Substitutions in an antibody Fv against a stress-response A/B barrel protein

The target was a stress-response A/B barrel domain-containing protein from Actinomycetes.

Target sequence: MLHHVIALRFHEGTTASDIQRMADGLLGLKDVIGTIRSMRMGRDLQIRPDNFEFASLIEFDDEAGYLEFRDHPAHQRVVRELIQPIMAERAGVVFLAP

Starting Fv, heavy (H:) and light (L:) chains each numbered sequentially: VH: EVQLVQSGAEVKKPGESLKISCKGSGYTDSNYMIGWVRQMPGKGLEWMGIILFDELIARYSPSFQGQVTISADKSITTAYLQWSSLKASDTAMYYCARVVKKKFVFLFDLWGQGTLVTVSS VL: DIVMTQTPLSSPVTLGQPASISCRSSQSLVSSSGKQQLSWLQQRPGQPPRLLIYEASKRYSGVPDRFSGSGAGTDFTLKISRVEAEDVGVYYCMQVWIQPYTFGGGTKVEIK

Here is the predicted structure of the unmutated complex.
Amino acid sequence: MLHHVIALRFHEGTTASDIQRMADGLLGLKDVIGTIRSMRMGRDLQIRPDNFEFASLIEFDDEAGYLEFRDHPAHQRVVRELIQPIMAERAGVVFLAP
Amino acid sequence: EVQLVQSGAEVKKPGESLKISCKGSGYTDSNYMIGWVRQMPGKGLEWMGIILFDELIARYSPSFQGQVTISADKSITTAYLQWSSLKASDTAMYYCARVVKKKFVFLFDLWGQGTLVTVSS
Amino acid sequence: DIVMTQTPLSSPVTLGQPASISCRSSQSLVSSSGKQQLSWLQQRPGQPPRLLIYEASKRYSGVPDRFSGSGAGTDFTLKISRVEAEDVGVYYCMQVWIQPYTFGGGTKVEIK
């Protein structure tokens, strides 16, 4: 299994509605991109002040599936229209595990 | 104008229940939390717990876990602190405070006026 | 729990003279972001607490510049360069790093 983990921080003034629209856009990609095996996401519980504010975990069978997702026009539109306007910082990891 | 307005002073007997409130107005950030702080007569400040308004998840200091319930009603921007059975040792001033995250630090940046709770037989 | 120790307990000061309050934590308050997770609060007589300083040294909005904070790790200081009558009250340090959040015991500033 290939695991794609993203953590985000948002600009000051980002609303819960903005974040929900981004999350809904990401979730909708399961209907369009057939290589997505699973998708989980959520907001940070604010236990520590230096945590990122949102995370997603997307799983694929292999690197080819991940690259199809990465380059897919539907994903690129979500990034451009829903993520980039509110995203202040991004951290990403792609790794193999069972 | 951002404000936290707490419910009025209470005089109660041991064993009675009580729910006090902290109503916010004038702020739009949905990522804030509300903390509760106790100040016993002539004493310092003690953090009791905190509630995440969006998630309605409360966290408690170990000293207060199981002793009080922290809750909120998002529709009226109000947080609550409640006891099912008050003790004389619960006599204190209780403050609520807004907690925001700014530049990787939590700030208790807005405080309610306090609610004096007196528990005596 | 992080124990916060303040000194002195009481600081009587002549009007217009400086005051200095020390706070020591039982463990480092530096987060992974490099930020000092220490705040200073003022409680005037009969009033709720008020945020003065965050991140050890940054003045909150509306706080006069006679208030300054310094320190890092486990040792922190609040200074009032020239005490005014309105500065009478109790000052608390507070760590906001690891729950349960904890306060120092307070330092009473009063005019002699």

None of these binders was made or assayed, so all structures and binding effects are predictions.

The first candidate was H:L52V + L:S32G. In CDR-H2, H:Leu52 rested against the target's Leu45 (target residues carry no prefix), while L:Ser32 in CDR-L1 hydrogen-bonded to Asp50 through both backbone and side chain. The pair ranked about level with the start, which remained the working design. Valine only grazed Leu45 and Gln46, and glycine kept the backbone bond, suggesting that the longer leucine and the serine hydroxyl added little.

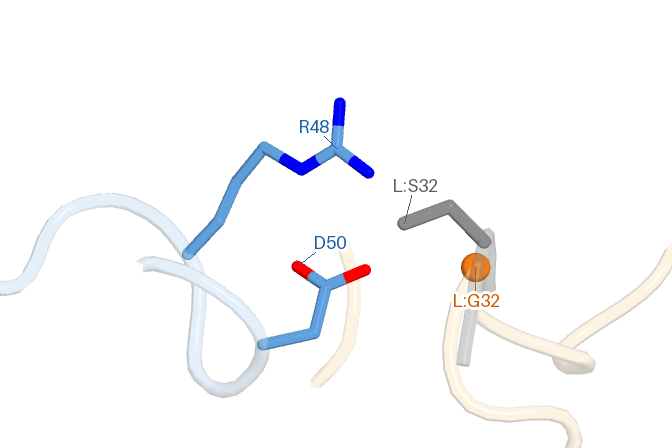
L:S32G near Arg48 and Asp50, with the old side chain in gray, the new residue in orange and target residues in blue. These views use one predicted model apiece and draw its polar contacts as dashes; the description keeps to bonds found in a majority of the models.

H:L52N + H:D54E changed the same leucine on Leu45, along with the CDR-H2 aspartate that formed a salt bridge to Arg43. This candidate ranked worse. It could not be placed reliably on the target, so any penalty for putting a polar amide beside Leu45 remained conjecture.

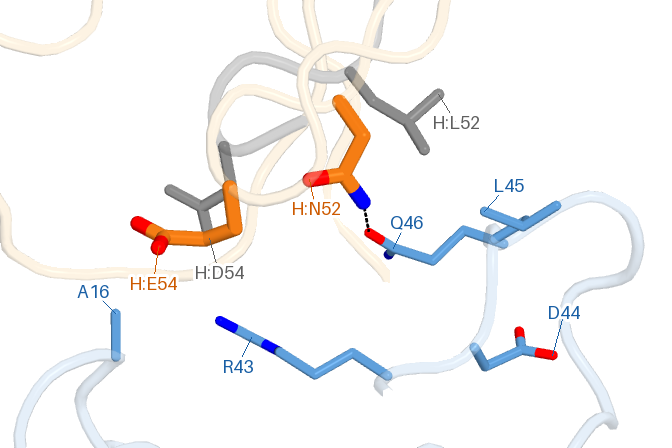
H:L52N + H:D54E with Ala16, Arg43, Asp44, Leu45 and Gln46.

Next came H:R59F + H:F104Y + H:F106W. H:Arg59 in CDR-H2 bonded to the Leu45 backbone and lay against Ile47; in CDR-H3, H:Phe104 touched Arg9 and Asp50, and H:Phe106 covered Gln46, Arg48 and Pro49. The ranking worsened, and no dependable binding geometry emerged. Larger aromatics may have crowded the target loop, but the three effects could not be separated.

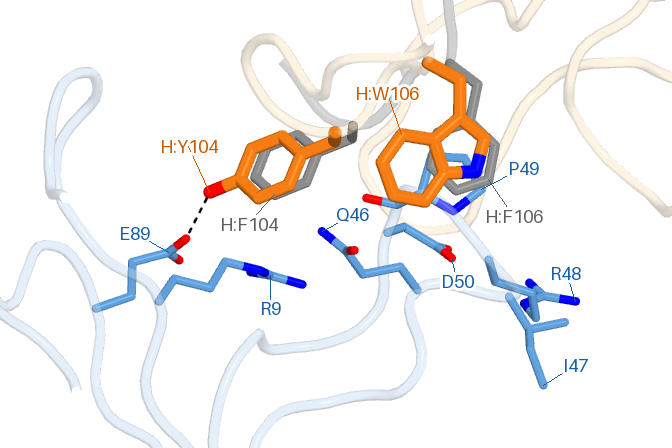
H:F104Y + H:F106W with Arg9 and the loop from Gln46 to Asp50.

H:N31S shortened a CDR-H1 asparagine that hydrogen-bonded to Arg43, on a target strand. The ranking was essentially unchanged. Serine made only glancing contact with Arg43 and Gln46, so that hydrogen bond appeared dispensable.

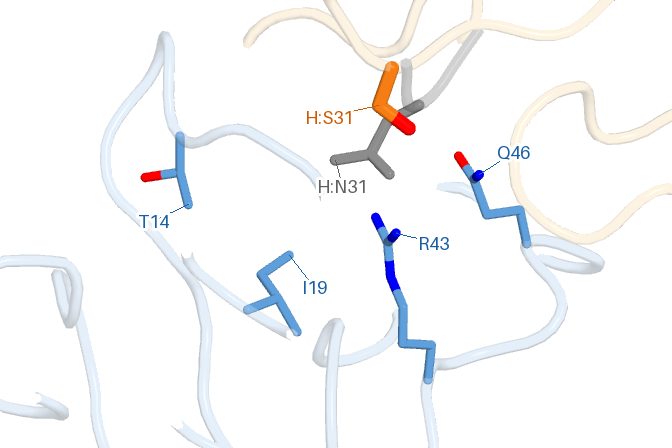
H:N31S with Thr14, Ile19, Arg43 and Gln46.

With H:F106R, the ring lying across Gln46, Arg48 and Pro49 became a flexible, charged side chain. The result ranked worse, and its position on the target was uncertain. Plausibly, arginine gave up a flat nonpolar surface suited to proline while bringing positive charge close to Arg48.

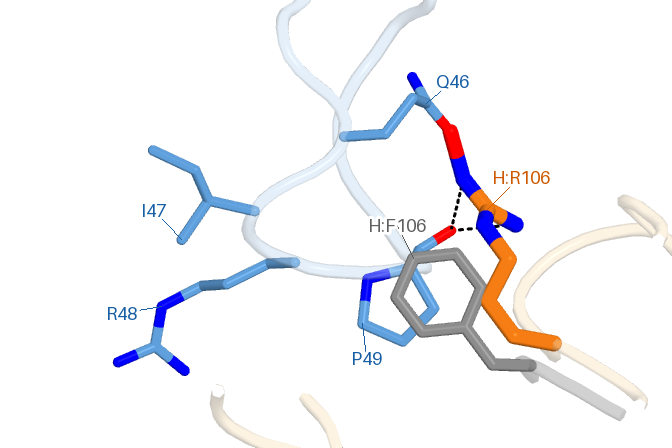
H:F106R beside Gln46, Ile47, Arg48 and Pro49.

H:N31R + H:F104N replaced the asparagine bonded to Arg43 and the phenylalanine against Arg9 and Asp50. This pair ranked better and became the working design. Although near the like charge of Arg43, H:Arg31 formed a salt bridge with Glu53, bonded to the Thr14 backbone and lay along Thr14, Thr15 and Ile19. Nearby H:Asp29 gained hydrogen bonds to Thr15 and Ser17, while H:Asn104 still touched Asp50. Arginine's reach into a new patch was a likely explanation, though neither substitution was tried alone.

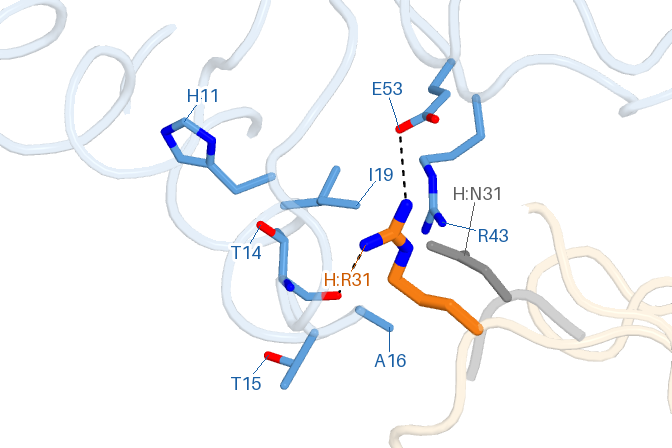
H:N31R among Thr14, Thr15, Ile19, Arg43 and Glu53.

H:K101Y + H:V105Y + L:V96H altered both CDR3 loops. H:Lys101 had a salt bridge to Glu53, hydrogen bonds to Gln46 and the Asn51 backbone, and contact with Pro49, which both valines merely brushed. The combination ranked worse. H:Tyr101 retained only contact with Gln46, H:Tyr105 hardly reached Pro49, and L:His96 found no stable partner; H:Asp29 also lost bonds. The loss of lysine's charge and polar network seemed the likeliest cause.

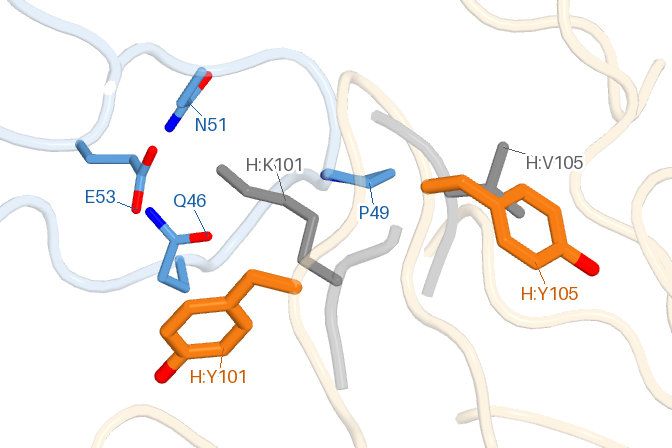
H:K101Y + H:V105Y with Gln46, Pro49, Asn51 and Glu53.

H:D29N neutralized the CDR-H1 aspartate bonded to Thr15 and Ser17, where a target loop entered a helix. It ranked alongside the working design and was not kept. Asparagine only skimmed Thr14 and Thr15, and H:Arg31 left Ile19. Convincing as the aspartate's bonds looked, they apparently contributed little to predicted binding.

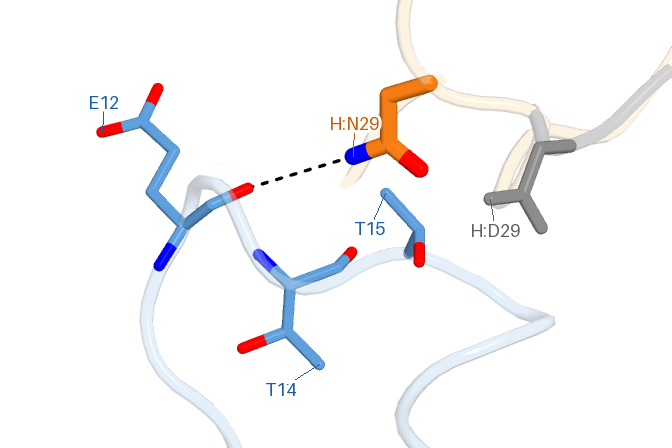
H:D29N near Glu12, Thr14 and Thr15, with the old binder superimposed on the new pose.

In H:R59Q, the arginine being replaced now only leaned on Ile47. The ranking hardly moved, and arginine stayed. Glutamine bonded to the Leu45 backbone, while H:Arg31 gained contacts with Arg43, Asp44 and Gln46, and H:Asp29 lost bonds to Thr15 and the Ser17 backbone. CDR-H1 seemed to have two arrangements of similar merit.

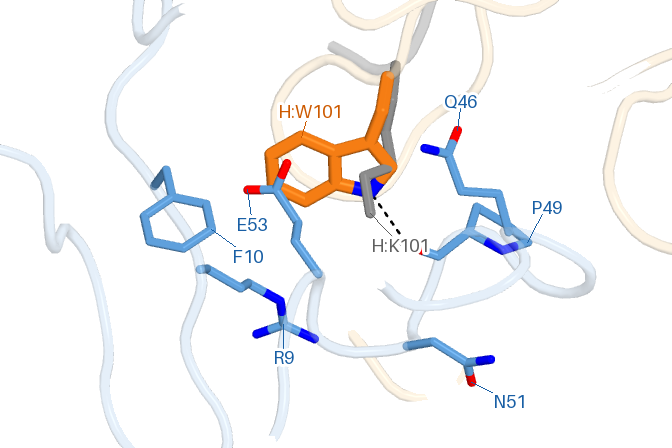
H:K101W, the substitution described next, with Arg9, Gln46, Pro49, Asn51 and Glu53.

Just before that glutamine candidate, and from the same working design, H:K101W had exchanged only the lysine that paired with Glu53 and contacted Gln46, Pro49 and Asn51. It ranked far worse and yielded no trustworthy pose. This isolated the importance of the position: a bulky, neutral indole probably could not satisfy a site offering a carboxylate and backbone carbonyls.

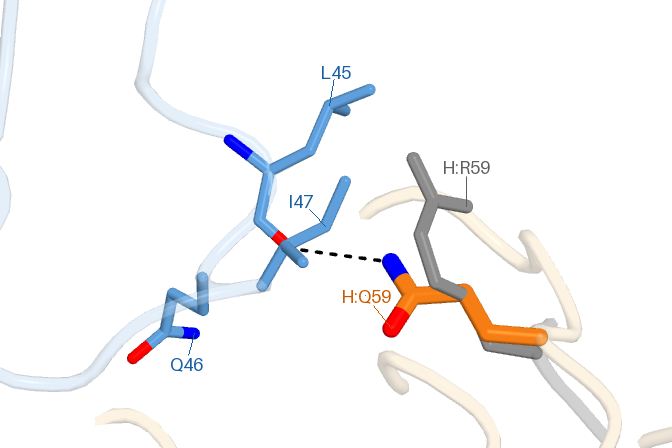
H:R59Q, described above, with Leu45, Gln46 and Ile47.

H:M33K + H:D54E changed the CDR-H1 methionine resting on Gln46 and the aspartate paired with Arg43. There was no appreciable change in rank, and neither was retained. Lysine added a bond to the Gln46 backbone, but glutamate touched Ala16 without the salt bridge, and H:Asp29 lost hydrogen bonds. Gains and losses may have cancelled.

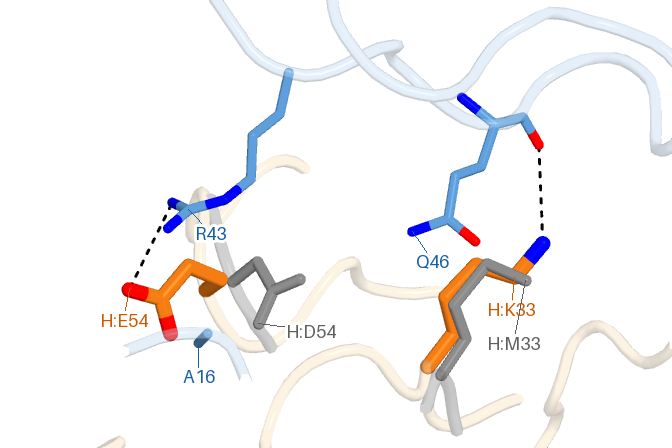
H:M33K + H:D54E with Ala16, Arg43 and Gln46.

L:Q99E put a negative charge on a CDR-L3 residue at the fringe of Gln46 and Ile47. It ranked better and was carried forward. Glutamate itself only grazed Ile47, while H:Arg31 engaged Arg43, Asp44 and Gln46, and H:Asp29 lost contacts with Thr15 and Ser17. These contacts did not explain the gain, since H:R59Q produced a similar shift without benefit.

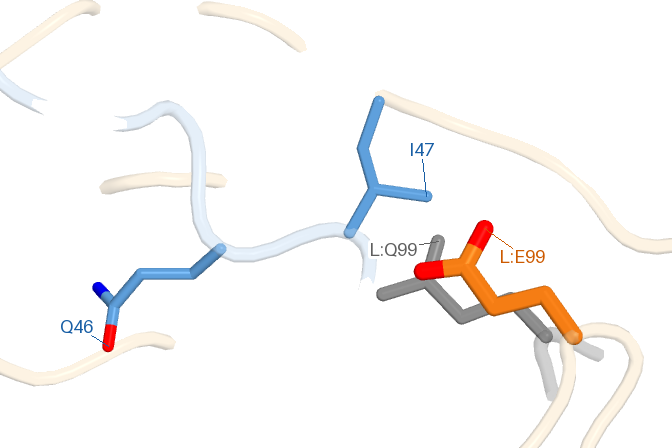
L:Q99E beside Gln46 and Ile47.

H:R31S + H:K101N removed two positive charges. H:Arg31 lay against Arg43 and Gln46 and bonded to the Asp44 backbone; H:Lys101 bridged to Glu53 and bonded to the Pro49 and Asn51 backbones. The candidate ranked worse. Serine bonded to Arg43, and asparagine kept only the Pro49 bond. Because serine had been tolerated at H:31 earlier, suspicion fell on the short, neutral H:Asn101, although losing the arginine may also have mattered.

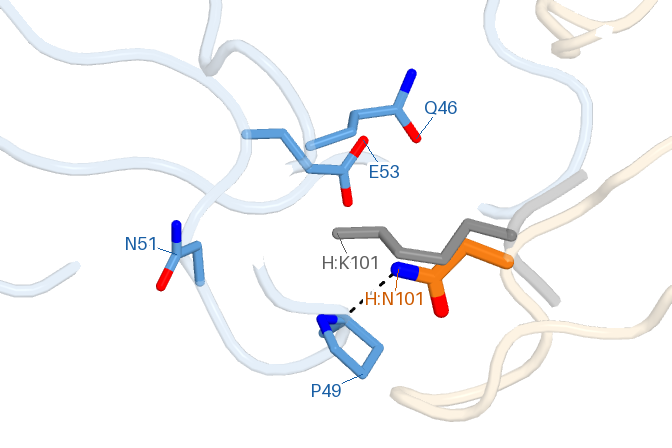
H:K101N with Gln46, Pro49, Asn51 and Glu53.

H:M33N + H:D54E + H:K101R replaced the methionine on Gln46, an aspartate by then scarcely reaching Arg43, and the lysine held by Glu53, Pro49 and Asn51. Together they ranked better, giving a new working design. H:Arg101 formed its salt bridge with Asp44, bonded to the Arg48 and Asn51 backbones and stayed against Pro49. H:Asn33 hydrogen-bonded to Gln46, H:Glu54 touched Ala16 and Arg43, and CDR-H1 regained contacts with Thr15 and Ser17. Guanidinium can donate bonds in several directions, which probably suited this loop, but the gain could be assigned only to the trio.

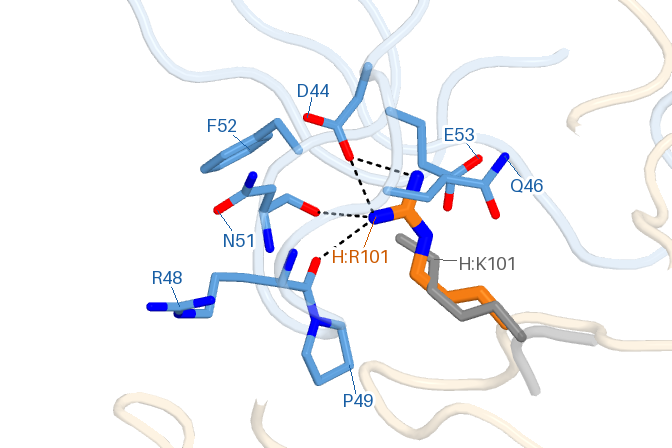
H:K101R with Asp44, Arg48, Pro49, Asn51 and Glu53.

H:E54D + H:R101F + L:I98D changed the glutamate on Ala16 and Arg43, the arginine linking Asp44 to the loop backbone, and a CDR-L3 isoleucine just touching Arg48. The ranking was far worse. Both aspartates made salt bridges, H:Asp54 with Arg43 and L:Asp98 with Arg48, but H:Phe101 simply lay against Pro49 and Glu53, and CDR-H1 rearranged again. The new ion pairs apparently could not compensate for arginine's lost network.

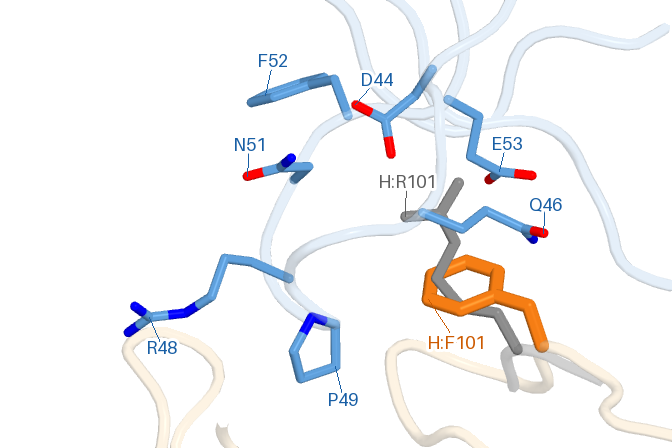
H:R101F with Asp44, Arg48, Pro49, Asn51 and Glu53.

The best design overall carried H:N31R + H:M33N + H:D54E + H:K101R + H:F104N + L:Q99E. It ranked far better than the start, with a confidently predicted interface.

Final sequences: VH: EVQLVQSGAEVKKPGESLKISCKGSGYTDSRYNIGWVRQMPGKGLEWMGIILFEELIARYSPSFQGQVTISADKSITTAYLQWSSLKASDTAMYYCARVVRKKNVFLFDLWGQGTLVTVSS VL: DIVMTQTPLSSPVTLGQPASISCRSSQSLVSSSGKQQLSWLQQRPGQPPRLLIYEASKRYSGVPDRFSGSGAGTDFTLKISRVEAEDVGVYYCMQVWIEPYTFGGGTKVEIK

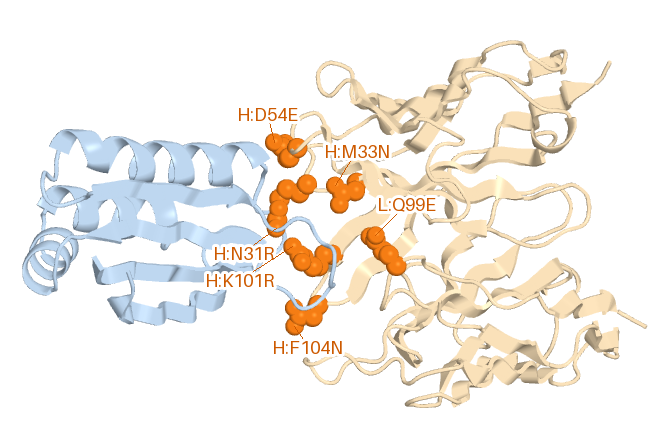
The whole final complex, with the target pale blue, the binder pale orange and side chains differing from the start as orange spheres.

For this target, the predictions favored a binder centered on the loop from Asp44 to Asn51. The clearest preference was for a long, positive hydrogen-bond donor at H:101, able to reach Asp44 or Glu53 along with the loop backbone. Every candidate with an aromatic or short neutral residue there ranked worse. H:Phe106 and the unvaried L:Trp97 supplied aromatic surfaces against Arg48 and Pro49, while CDR-L1 serines bonded to Asp50. Neither candidate replacing H:Phe106 held its rank.

Around that core, the predictions favored arginine at H:31, reaching Thr14 and Glu53, asparagines at H:33 and H:104, and glutamate at H:54, though each arrived in a combination. Glutamate at L:99 helped on its own, for unclear reasons. The side-chain bonds of H:Asp29 and L:Ser32 appeared expendable, and extra salt bridges elsewhere did not make up for giving away the positive anchor at H:101.